Q: The target is a winged helix-turn-helix transcriptional regulator from an unclassified Mesorhizobium, with this sequence: MLPCRICGRSTVVALAEEDRSEKLPSYAASAAGLLAAMGNEKRLLSLFIMAKGEIRVRDLAFRVGLSQPALSQHLVMLRKFDLVAKRRERNTTFYSCTDRALKLIQLLERWVENDMLSDLNP

The starting binder is a nanobody, numbered sequentially rather than by an antibody scheme: EVQLVESGGGLVQAGGSLRLSCAASGSVRFVLRTGWYRQAPGKQRVVVASISWLGRPAYSNSVKGRFTISRDNAKNTVYLQMNSLKPEDTAVYYCWLGLLFSPPYWGQGTQVTVSS

Here is the predicted structure of the unmutated complex.
């Protein structure tokens, strides 16, 4: 599947000549959903913590300043978009970033560096 | 509010070493990128080194192989080990912290003077 090329190439979903304006392409809805999943401070911080390694739900909740039930709601959203992976060992649940999430984090780190370079050399 | 405190600057002879530290005060939890820039008298500010959240360093060509950046997340501190110092390294060194979608925080600067 070549989803990252859809943004820079003709989509495999052909636009209908009529009434296309009434119906957005499914890739736009999926992309909007992914951006919305990332568009929360606690979810984004959770991803950054998990990028450093697997963590227990209890420890992650403490580090981001949430109750475990509140964190669990966020983790459901992140799992829906393949940003986190869940592993259960006995009575303990662990979470980690997927490869997809790690690539997005690296992109954000590059954005921050580019903003700093722009401030240095206006 | 976050405040940055640089230390470790001073006067050193060419070929010597210095270790700069930058400690962040306040509630700074997730610094996406942090690093150092320097400004020599009458010159532009230039990037020296940076290190990402995941620990990936980057260096300017003029310091690569001589300088090493590291970070200690437990102490909320970033370090710049400067070896084989040259007179051209004489500058005020500033640390910075990069957060997502906010302006960076900048330090006050620490003077490094390398005599020949």
């Amino acid at each position: 599947m070549l989803p990252c090329r859809i943004c820079g190439r003709s989509t495999v979903v052909a636009l209908a000549e009529e009434d296309r304006s009434e119906k957005l392409p499914s890739y736009a809805a999926s992309a909007a959903g992914l951006l919305a999943a990332m568009g929360n401070e606690k979810r984004l911080l959770s991803l950054f913590i998990m990028a450093k390694g697997e963590i227990r739900v209890r420890d992650l909740a403490f580090r981001v300043g949430l109750s475990q039930p509140a964190l669990s709601q966020h983790l459901v959203m992140l799992r829906k978009f393949d940003l986190v992976a869940k592993r259960r060992e006995r009575n303990t649940t662990f979470y980690s970033c997927t490869d997809r999430a790690l690539k997005l984090i690296q992109l954000l780190e590059r954005w921050v560096e580019n903003d700093m370079l722009s401030d240095l050399n206006p | 509010e976050v405040q940055l405190v640089e230390s470790g600057g001073g006067l050193v002879q060419a070929g010597g070493s210095l270790r700069l530290s930058c400690a962040a005060s306040g509630s700074v939890r997730f610094v996406l990128r942090t690093g150092w820039y320097r400004q020599a008298p009458g010159k532009q500010r230039v990037v020296v080194a940076s290190i990402s959240w995941l620990g990936r360093p980057a260096y300017s060509n003029s310091v690569k192989g001589r300088f090493t950046i590291s970070r200690d997340n437990a102490k909320n501190t970033v370090y710049l080990q400067m070896n084989s110092l040259k007179p051209e390294d004489t500058a005020v060194y500033y640390c910075w912290l990069g957060l997502l979608f906010s302006p960076p925080y900048w330090g006050q600067g620490t003077q490094v003077t390398v005599s020949s």

Where is the site?

A: It spans the target's helical stretches from Glu41 to Lys52 and Leu102 to Leu120, plus Asn121 in a loop. Every structure and binding effect here is predicted, and none of these binders has been made or tested. Each design is compared with its parent, the best design up to that point.

Q: What do Phe30→Tyr in CDR1 and Ser52→Asn in CDR2 do together?

A: The starting nanobody has no reliable placement on the target, so neither original residue has known partners. Predicted affinity is lower with the pair. The placement stays uncertain, leaving no contacts to explain the loss.

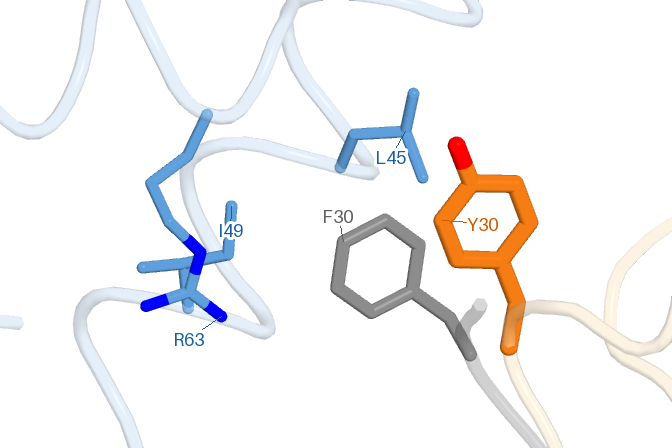
Phe30→Tyr is shown with target Leu45, Ile49 and Arg63, with the old side chain gray, the new one orange and target residues blue. Each close-up shows one of several predicted models, with close polar atoms joined by dashes; a bond that most other predictions lack is treated as absent in the text.

Q: What about Gly98→Leu in CDR3?

A: The glycine likewise has no assignable contacts. This design is predicted to bind more weakly and also fails to settle on the target, so the cause is unclear.

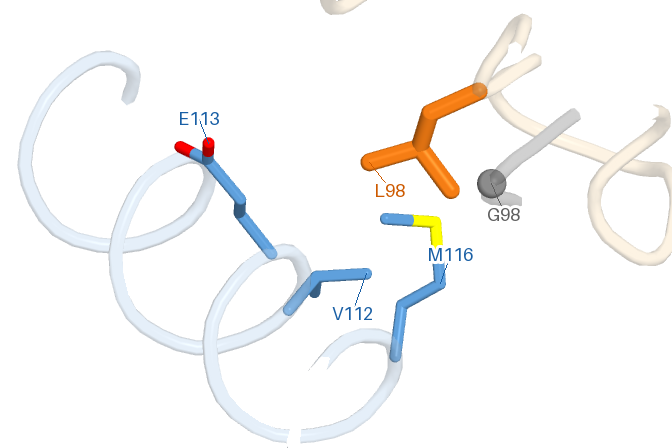
Gly98→Leu is shown with target Val112, Glu113 and Met116.

Q: And Ser52→Thr alone?

A: From that same uncertain start, predicted binding is stronger, and this becomes the parent. The nanobody now adopts a well-defined pose, with Thr52 lying against target Glu109 and hydrogen bonding to it. Threonine keeps the hydroxyl and adds a methyl group, which may hold the side chain in a useful orientation.

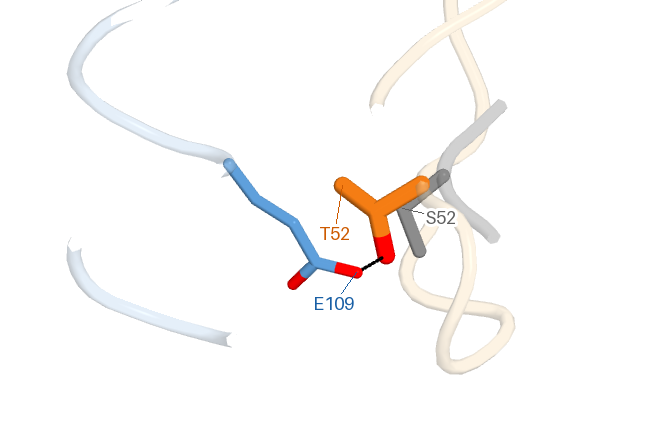
Ser52→Thr is shown with target Glu109.

Q: How do Leu54→Ile in CDR2 and Leu100→Asn in CDR3 fare?

A: Leu54 rests against target Ile105, Gln106 and Glu109, with a backbone hydrogen bond to Glu109, while Leu100 meets target Leu108. The pair is strongly disfavored by the calculation, and the defined pose disappears. Isoleucine branches nearer the backbone and asparagine is polar, so either could spoil a leucine's fit.

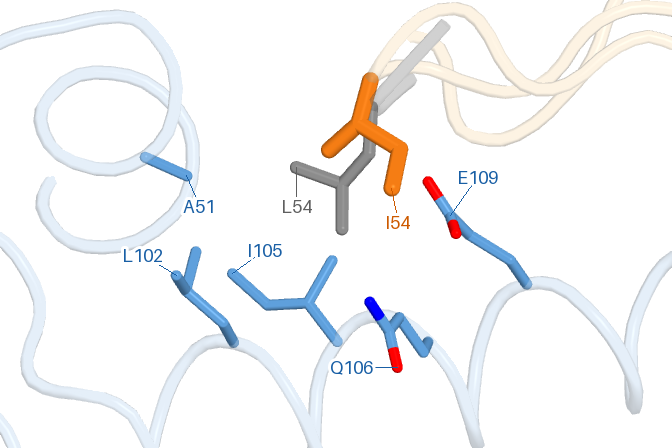
Leu54→Ile is overlaid on the parent's pose, with target Ala51, Leu102, Ile105, Gln106 and Glu109.

Q: What happens with Pro104→Glu in CDR3?

A: The proline sits against target Met116. Predicted affinity is much lower, with no dependable pose. Glutamate probably suits the methionine poorly, and losing the proline ring may also loosen the loop.

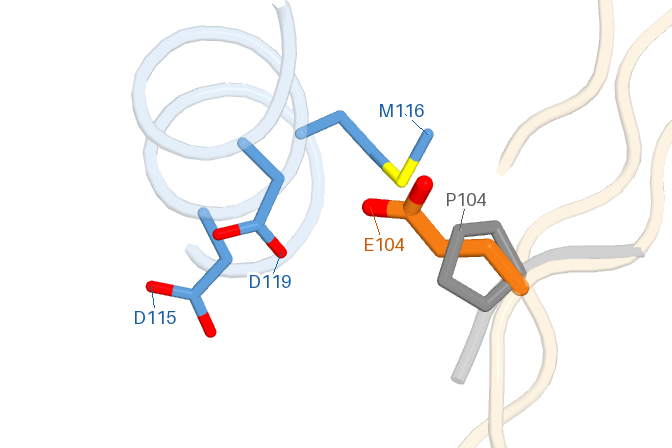
Pro104→Glu is overlaid on the parent's pose, with target Asp115, Met116 and Asp119.

Q: And Leu32→Gln in CDR1?

A: Leu32 nestles among target Phe48, Leu108, Glu109 and Val112. The design is predicted to bind far more weakly and loses its placement. Glutamine is similar in size, which suggests that this largely hydrophobic patch objects to its polar amide.

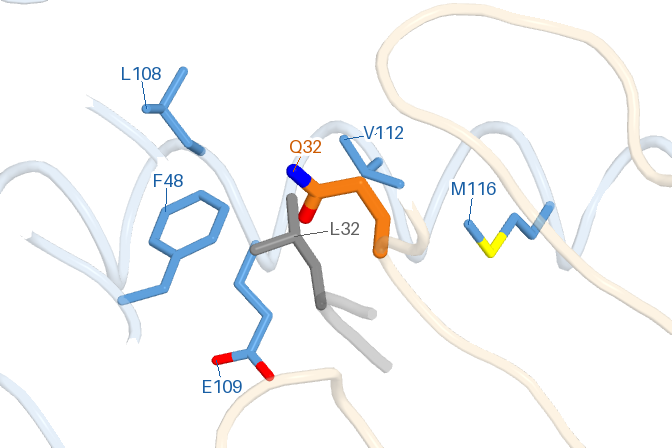
Leu32→Gln is shown with target Phe48, Leu108, Glu109, Val112 and Met116.

Q: What does Trp96→Arg in CDR3 do?

A: The tryptophan contacts target Met116. Predicted binding is weaker, and the pose becomes uncertain. A flexible, charged chain is presumably a poor substitute for a broad aromatic face beside methionine.

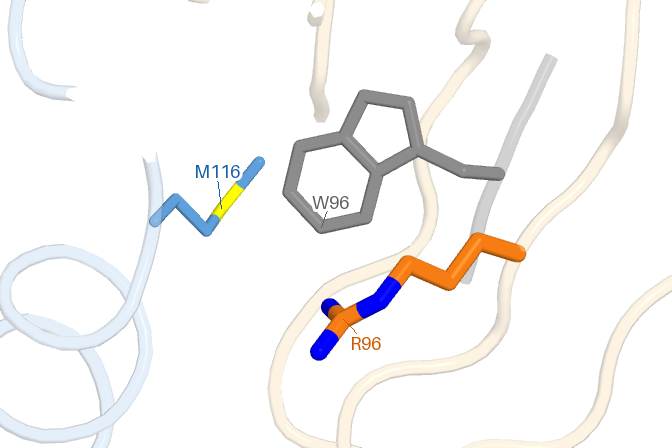
Trp96→Arg is shown with target Met116.

Q: What about Leu54→Asn with Trp96→Val?

A: These alter the contacts with target Ile105, Gln106 and Glu109, and with Met116, respectively. The calculation disfavors the combination and finds no consistent pose. Both mutations remove nonpolar surface, a plausible cause, though their effects cannot be separated.

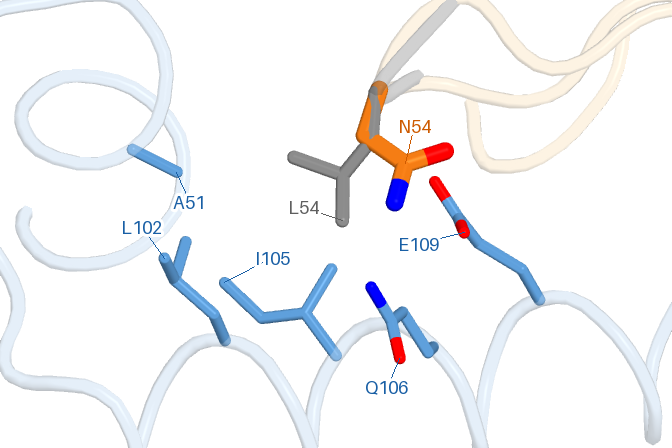
Leu54→Asn is overlaid on the parent's pose, with target Ala51, Leu102, Ile105, Gln106 and Glu109.

Q: And Phe30→Trp with Leu54→Asp?

A: Phe30 lies against target Leu45 and Phe48, and Leu54 against the helix bearing Glu109. Predicted affinity is far lower, and the nanobody has no settled position. Aspartate may be repelled by target Glu109, or tryptophan may be too bulky.

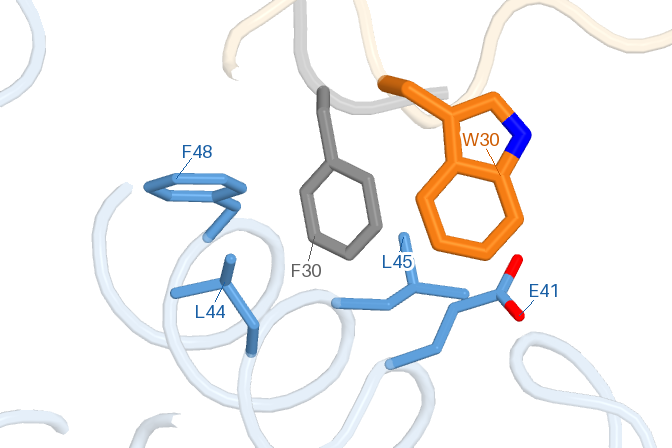
Phe30→Trp is shown with target Glu41, Leu44, Leu45 and Phe48.

Q: How does Phe30→Tyr fare alongside Leu32→Gly?

A: Both original residues touch target Phe48, and Leu32 also reaches Leu108, Glu109 and Val112. Predicted binding is much weaker, with the pose lost. Glycine would leave a gap where leucine sits, although the tyrosine hydroxyl may contribute too.

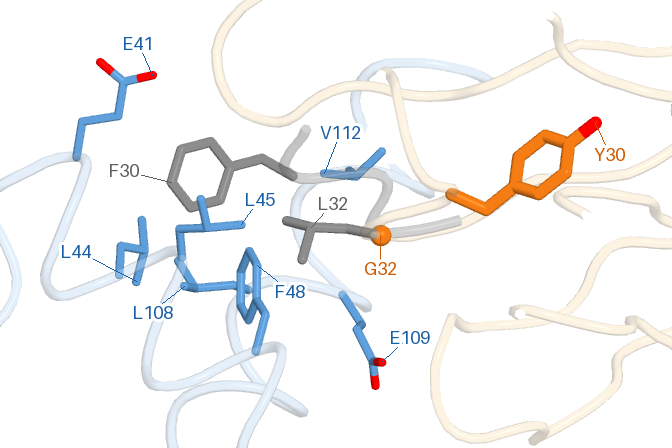
Phe30→Tyr and Leu32→Gly are overlaid on the parent's pose, with target Glu41, Leu44, Leu45, Phe48, Leu108, Glu109 and Val112.

Q: What does Leu54→Ser do by itself?

A: This is the leucine beside target Ile105, Gln106 and Glu109. The design is predicted to bind much more weakly and cannot be placed reliably. Serine could still offer the backbone hydrogen bond, so the size and nonpolar shape of leucine appear to matter.

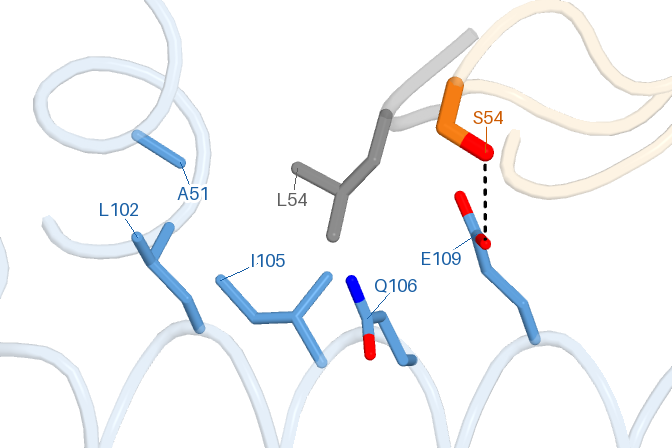
Leu54→Ser is shown with target Ala51, Leu102, Ile105, Gln106 and Glu109.

Q: What about its neighbor, with Gly55→Asp?

A: Gly55 makes no lasting contact with the target. Predicted affinity is higher, and the mutation is carried forward. Asp55 forms a salt bridge with target Lys52, the likely source of the gain. Elsewhere, binder Arg33 picks up target Leu117, and binder Val47 and Ala58 reach target Leu120, while Trp96 loses touch with target Met116.

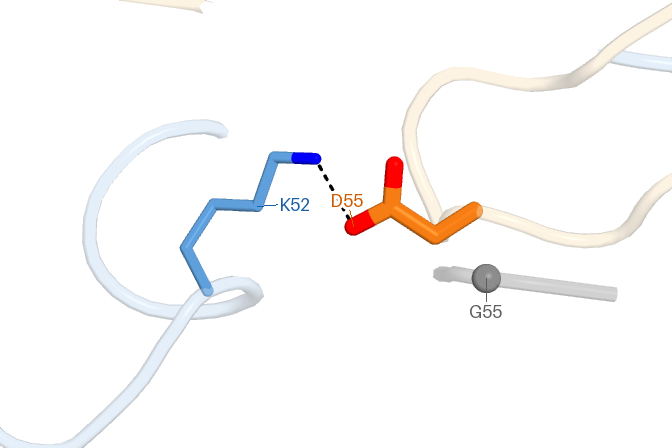
Gly55→Asp is shown with target Lys52.

Q: And Thr52→Arg?

A: Thr52 touches target Glu109 and hydrogen bonds to it. The arginine is disfavored by the calculation. It still touches Glu109, but the hydrogen bond is gone and no salt bridge replaces it. The pose shifts: binder Tyr37 and Arg45 take over target Leu120 from Val47, and Arg33 leaves target Val112 and Leu117. Arginine may simply be too long here, despite its complementary charge.

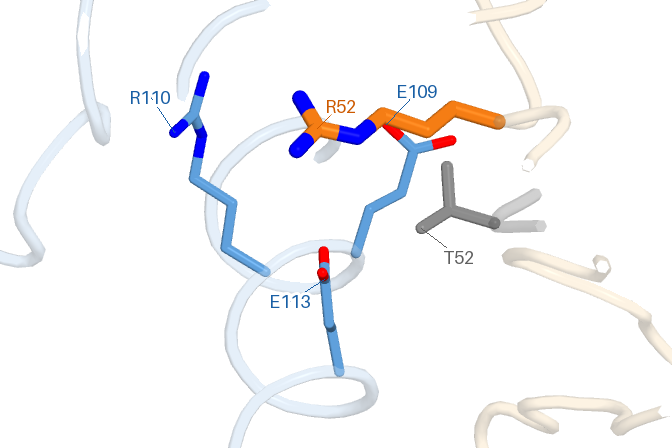
Thr52→Arg is shown with target Glu109, Arg110 and Glu113.

Q: What happens with Leu100→Tyr?

A: Leu100 leans on target Leu108. Predicted binding is far weaker, and no clear pose survives. Since asparagine here also belongs to a disfavored design, this spot may need an aliphatic side chain of about leucine's size.

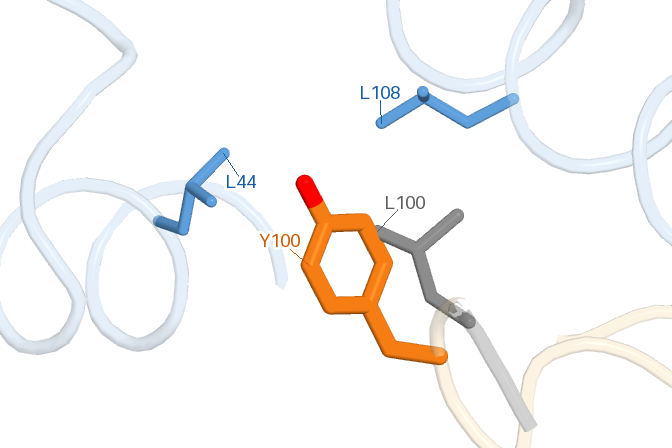
Leu100→Tyr is overlaid on the parent's pose, with target Leu44 and Leu108.

Q: How do Phe30→Leu and Arg33→Ser, both in CDR1, fare?

A: Phe30 contacts target Leu45 and Phe48, and Arg33 contacts target Val112 and Leu117. This design is predicted to bind more tightly and becomes the parent. Leu30 keeps both partners, while Ser33 only grazes target Glu109, Val112 and Glu113.

The pose shifts so that framework Tyr37 and Arg45 meet target Leu120, with Arg45 hydrogen bonding to its backbone. Tyr37 gives up target Met116, and Val47 and Ala58 give up Leu120. Smaller side chains may let the nanobody seat better, but neither mutation can be credited alone.

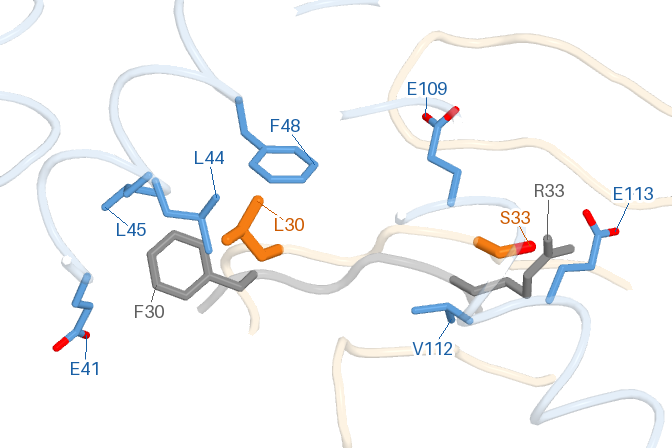
Phe30→Leu and Arg33→Ser are shown with target Glu41, Leu44, Leu45, Phe48, Glu109, Val112 and Glu113.

Q: What about Leu99→Tyr in CDR3?

A: Leu99 only brushes target Val112. Predicted affinity is essentially unchanged, and the parent stays. Tyrosine makes the same marginal contact, suggesting that this position contributes little. Binder Val47 gains target Leu117, while a few CDR1 contacts drop away.

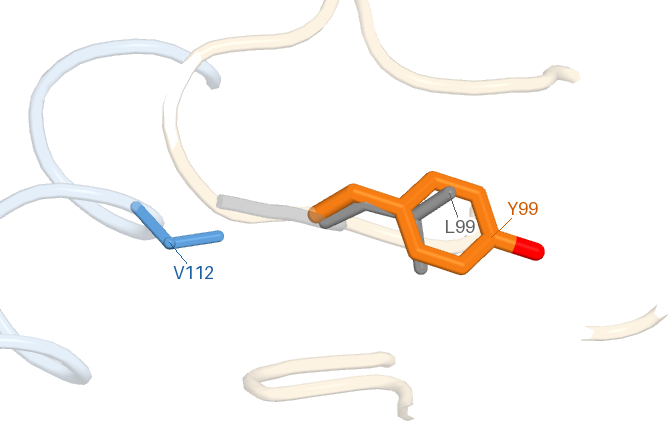
Leu99→Tyr is shown with target Val112.

Q: What does Gly98→Leu do in the current parent?

A: Here the glycine just skims target Val112. The mutation is favored by the calculation and is kept. Leu98 fits against target Val112 and Met116, probably filling space that glycine leaves empty. Binder Ser33 gains a hydrogen bond to target Glu113, and binder Gln44 and Val47 reach target Asn121 and Leu117, though Leu30 loses target Phe48 and Leu32 loses target Leu108.

The same mutation is disfavored in the starting nanobody, so its value seems to depend on the intervening mutations establishing a suitable pose.

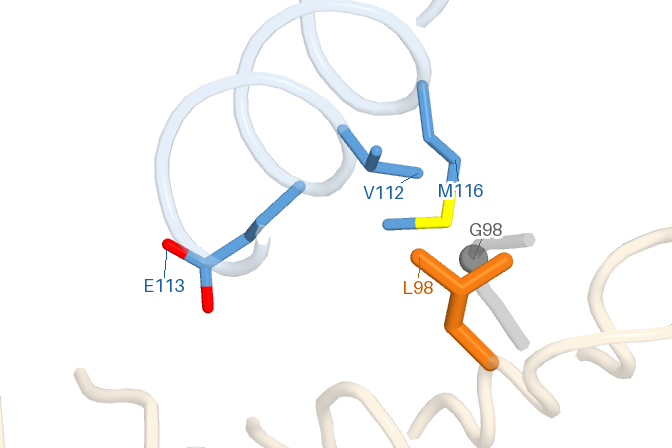
Gly98→Leu is shown with target Val112, Glu113 and Met116.

Q: And Trp53→His in CDR2?

A: Trp53 lies against target Phe48 and Lys52 and hydrogen bonds to the Phe48 backbone, while its own backbone bonds to Lys52 and Glu109. Predicted binding is weaker. Histidine retains most of this, trading the backbone bond to Glu109 for a side-chain one. However, binder Leu54 loses target Ile105 and Glu109, including its hydrogen bond. The larger ring may help position that neighbor.

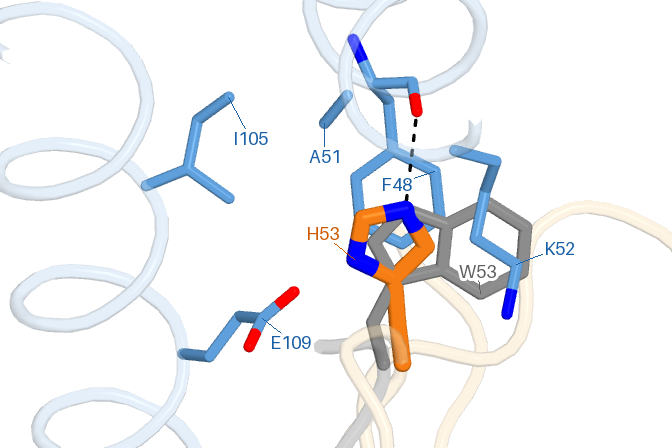
Trp53→His is shown with target Phe48, Ala51, Lys52, Ile105 and Glu109.

Q: Which design is best overall?

A: It carries Phe30→Leu, Arg33→Ser, Ser52→Thr, Gly55→Asp and Gly98→Leu. Its predicted affinity is far higher than the start's, and its interface is modelled with confidence.

Its sequence is: EVQLVESGGGLVQAGGSLRLSCAASGSVRLVLSTGWYRQAPGKQRVVVASITWLDRPAYSNSVKGRFTISRDNAKNTVYLQMNSLKPEDTAVYYCWLLLLFSPPYWGQGTQVTVSS

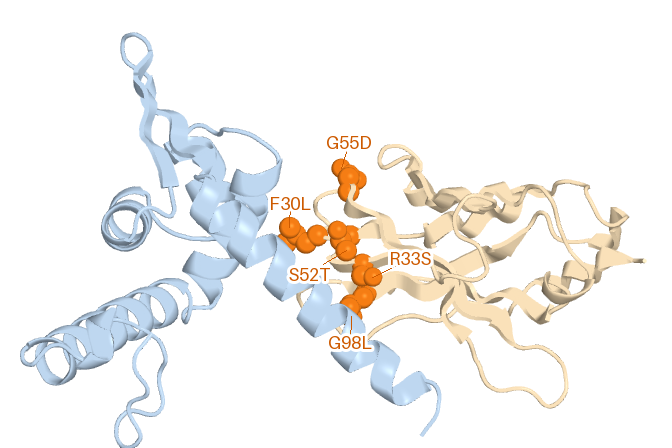
The whole final complex shows the target in pale blue and the binder in pale orange, with side chains that differ from the start as orange spheres.

Q: What does this target want from a binder?

A: The predictions favor nonpolar side chains of the right size on its helices. Binder Leu32 covers target Phe48 and Val112, and Leu54 covers Ala51 and Ile105. Leu30 and Phe101 meet target Leu45, while Trp53 and Leu100 meet Phe48. Trp96, Leu98 and Pro104 gather around target Met116, and framework Tyr37, Arg45 and Trp106 extend the interface to target Leu120.

Among polar contacts, the predictions favor short side chains: binder Thr52 bonding to target Glu109, Asp55 pairing with target Lys52, and Ser33 and Ser50 bonding to target Glu113. The CDR2 backbone adds hydrogen bonds to target Lys52, Glu109 and Arg110.

They disfavor polar replacements for binder Leu32 or Leu54, the tried charges at 96 and 104, tyrosine at 100, histidine at 53 and arginine at 52. Even beside a charged target residue, fit appears to count for more than opposite charge alone.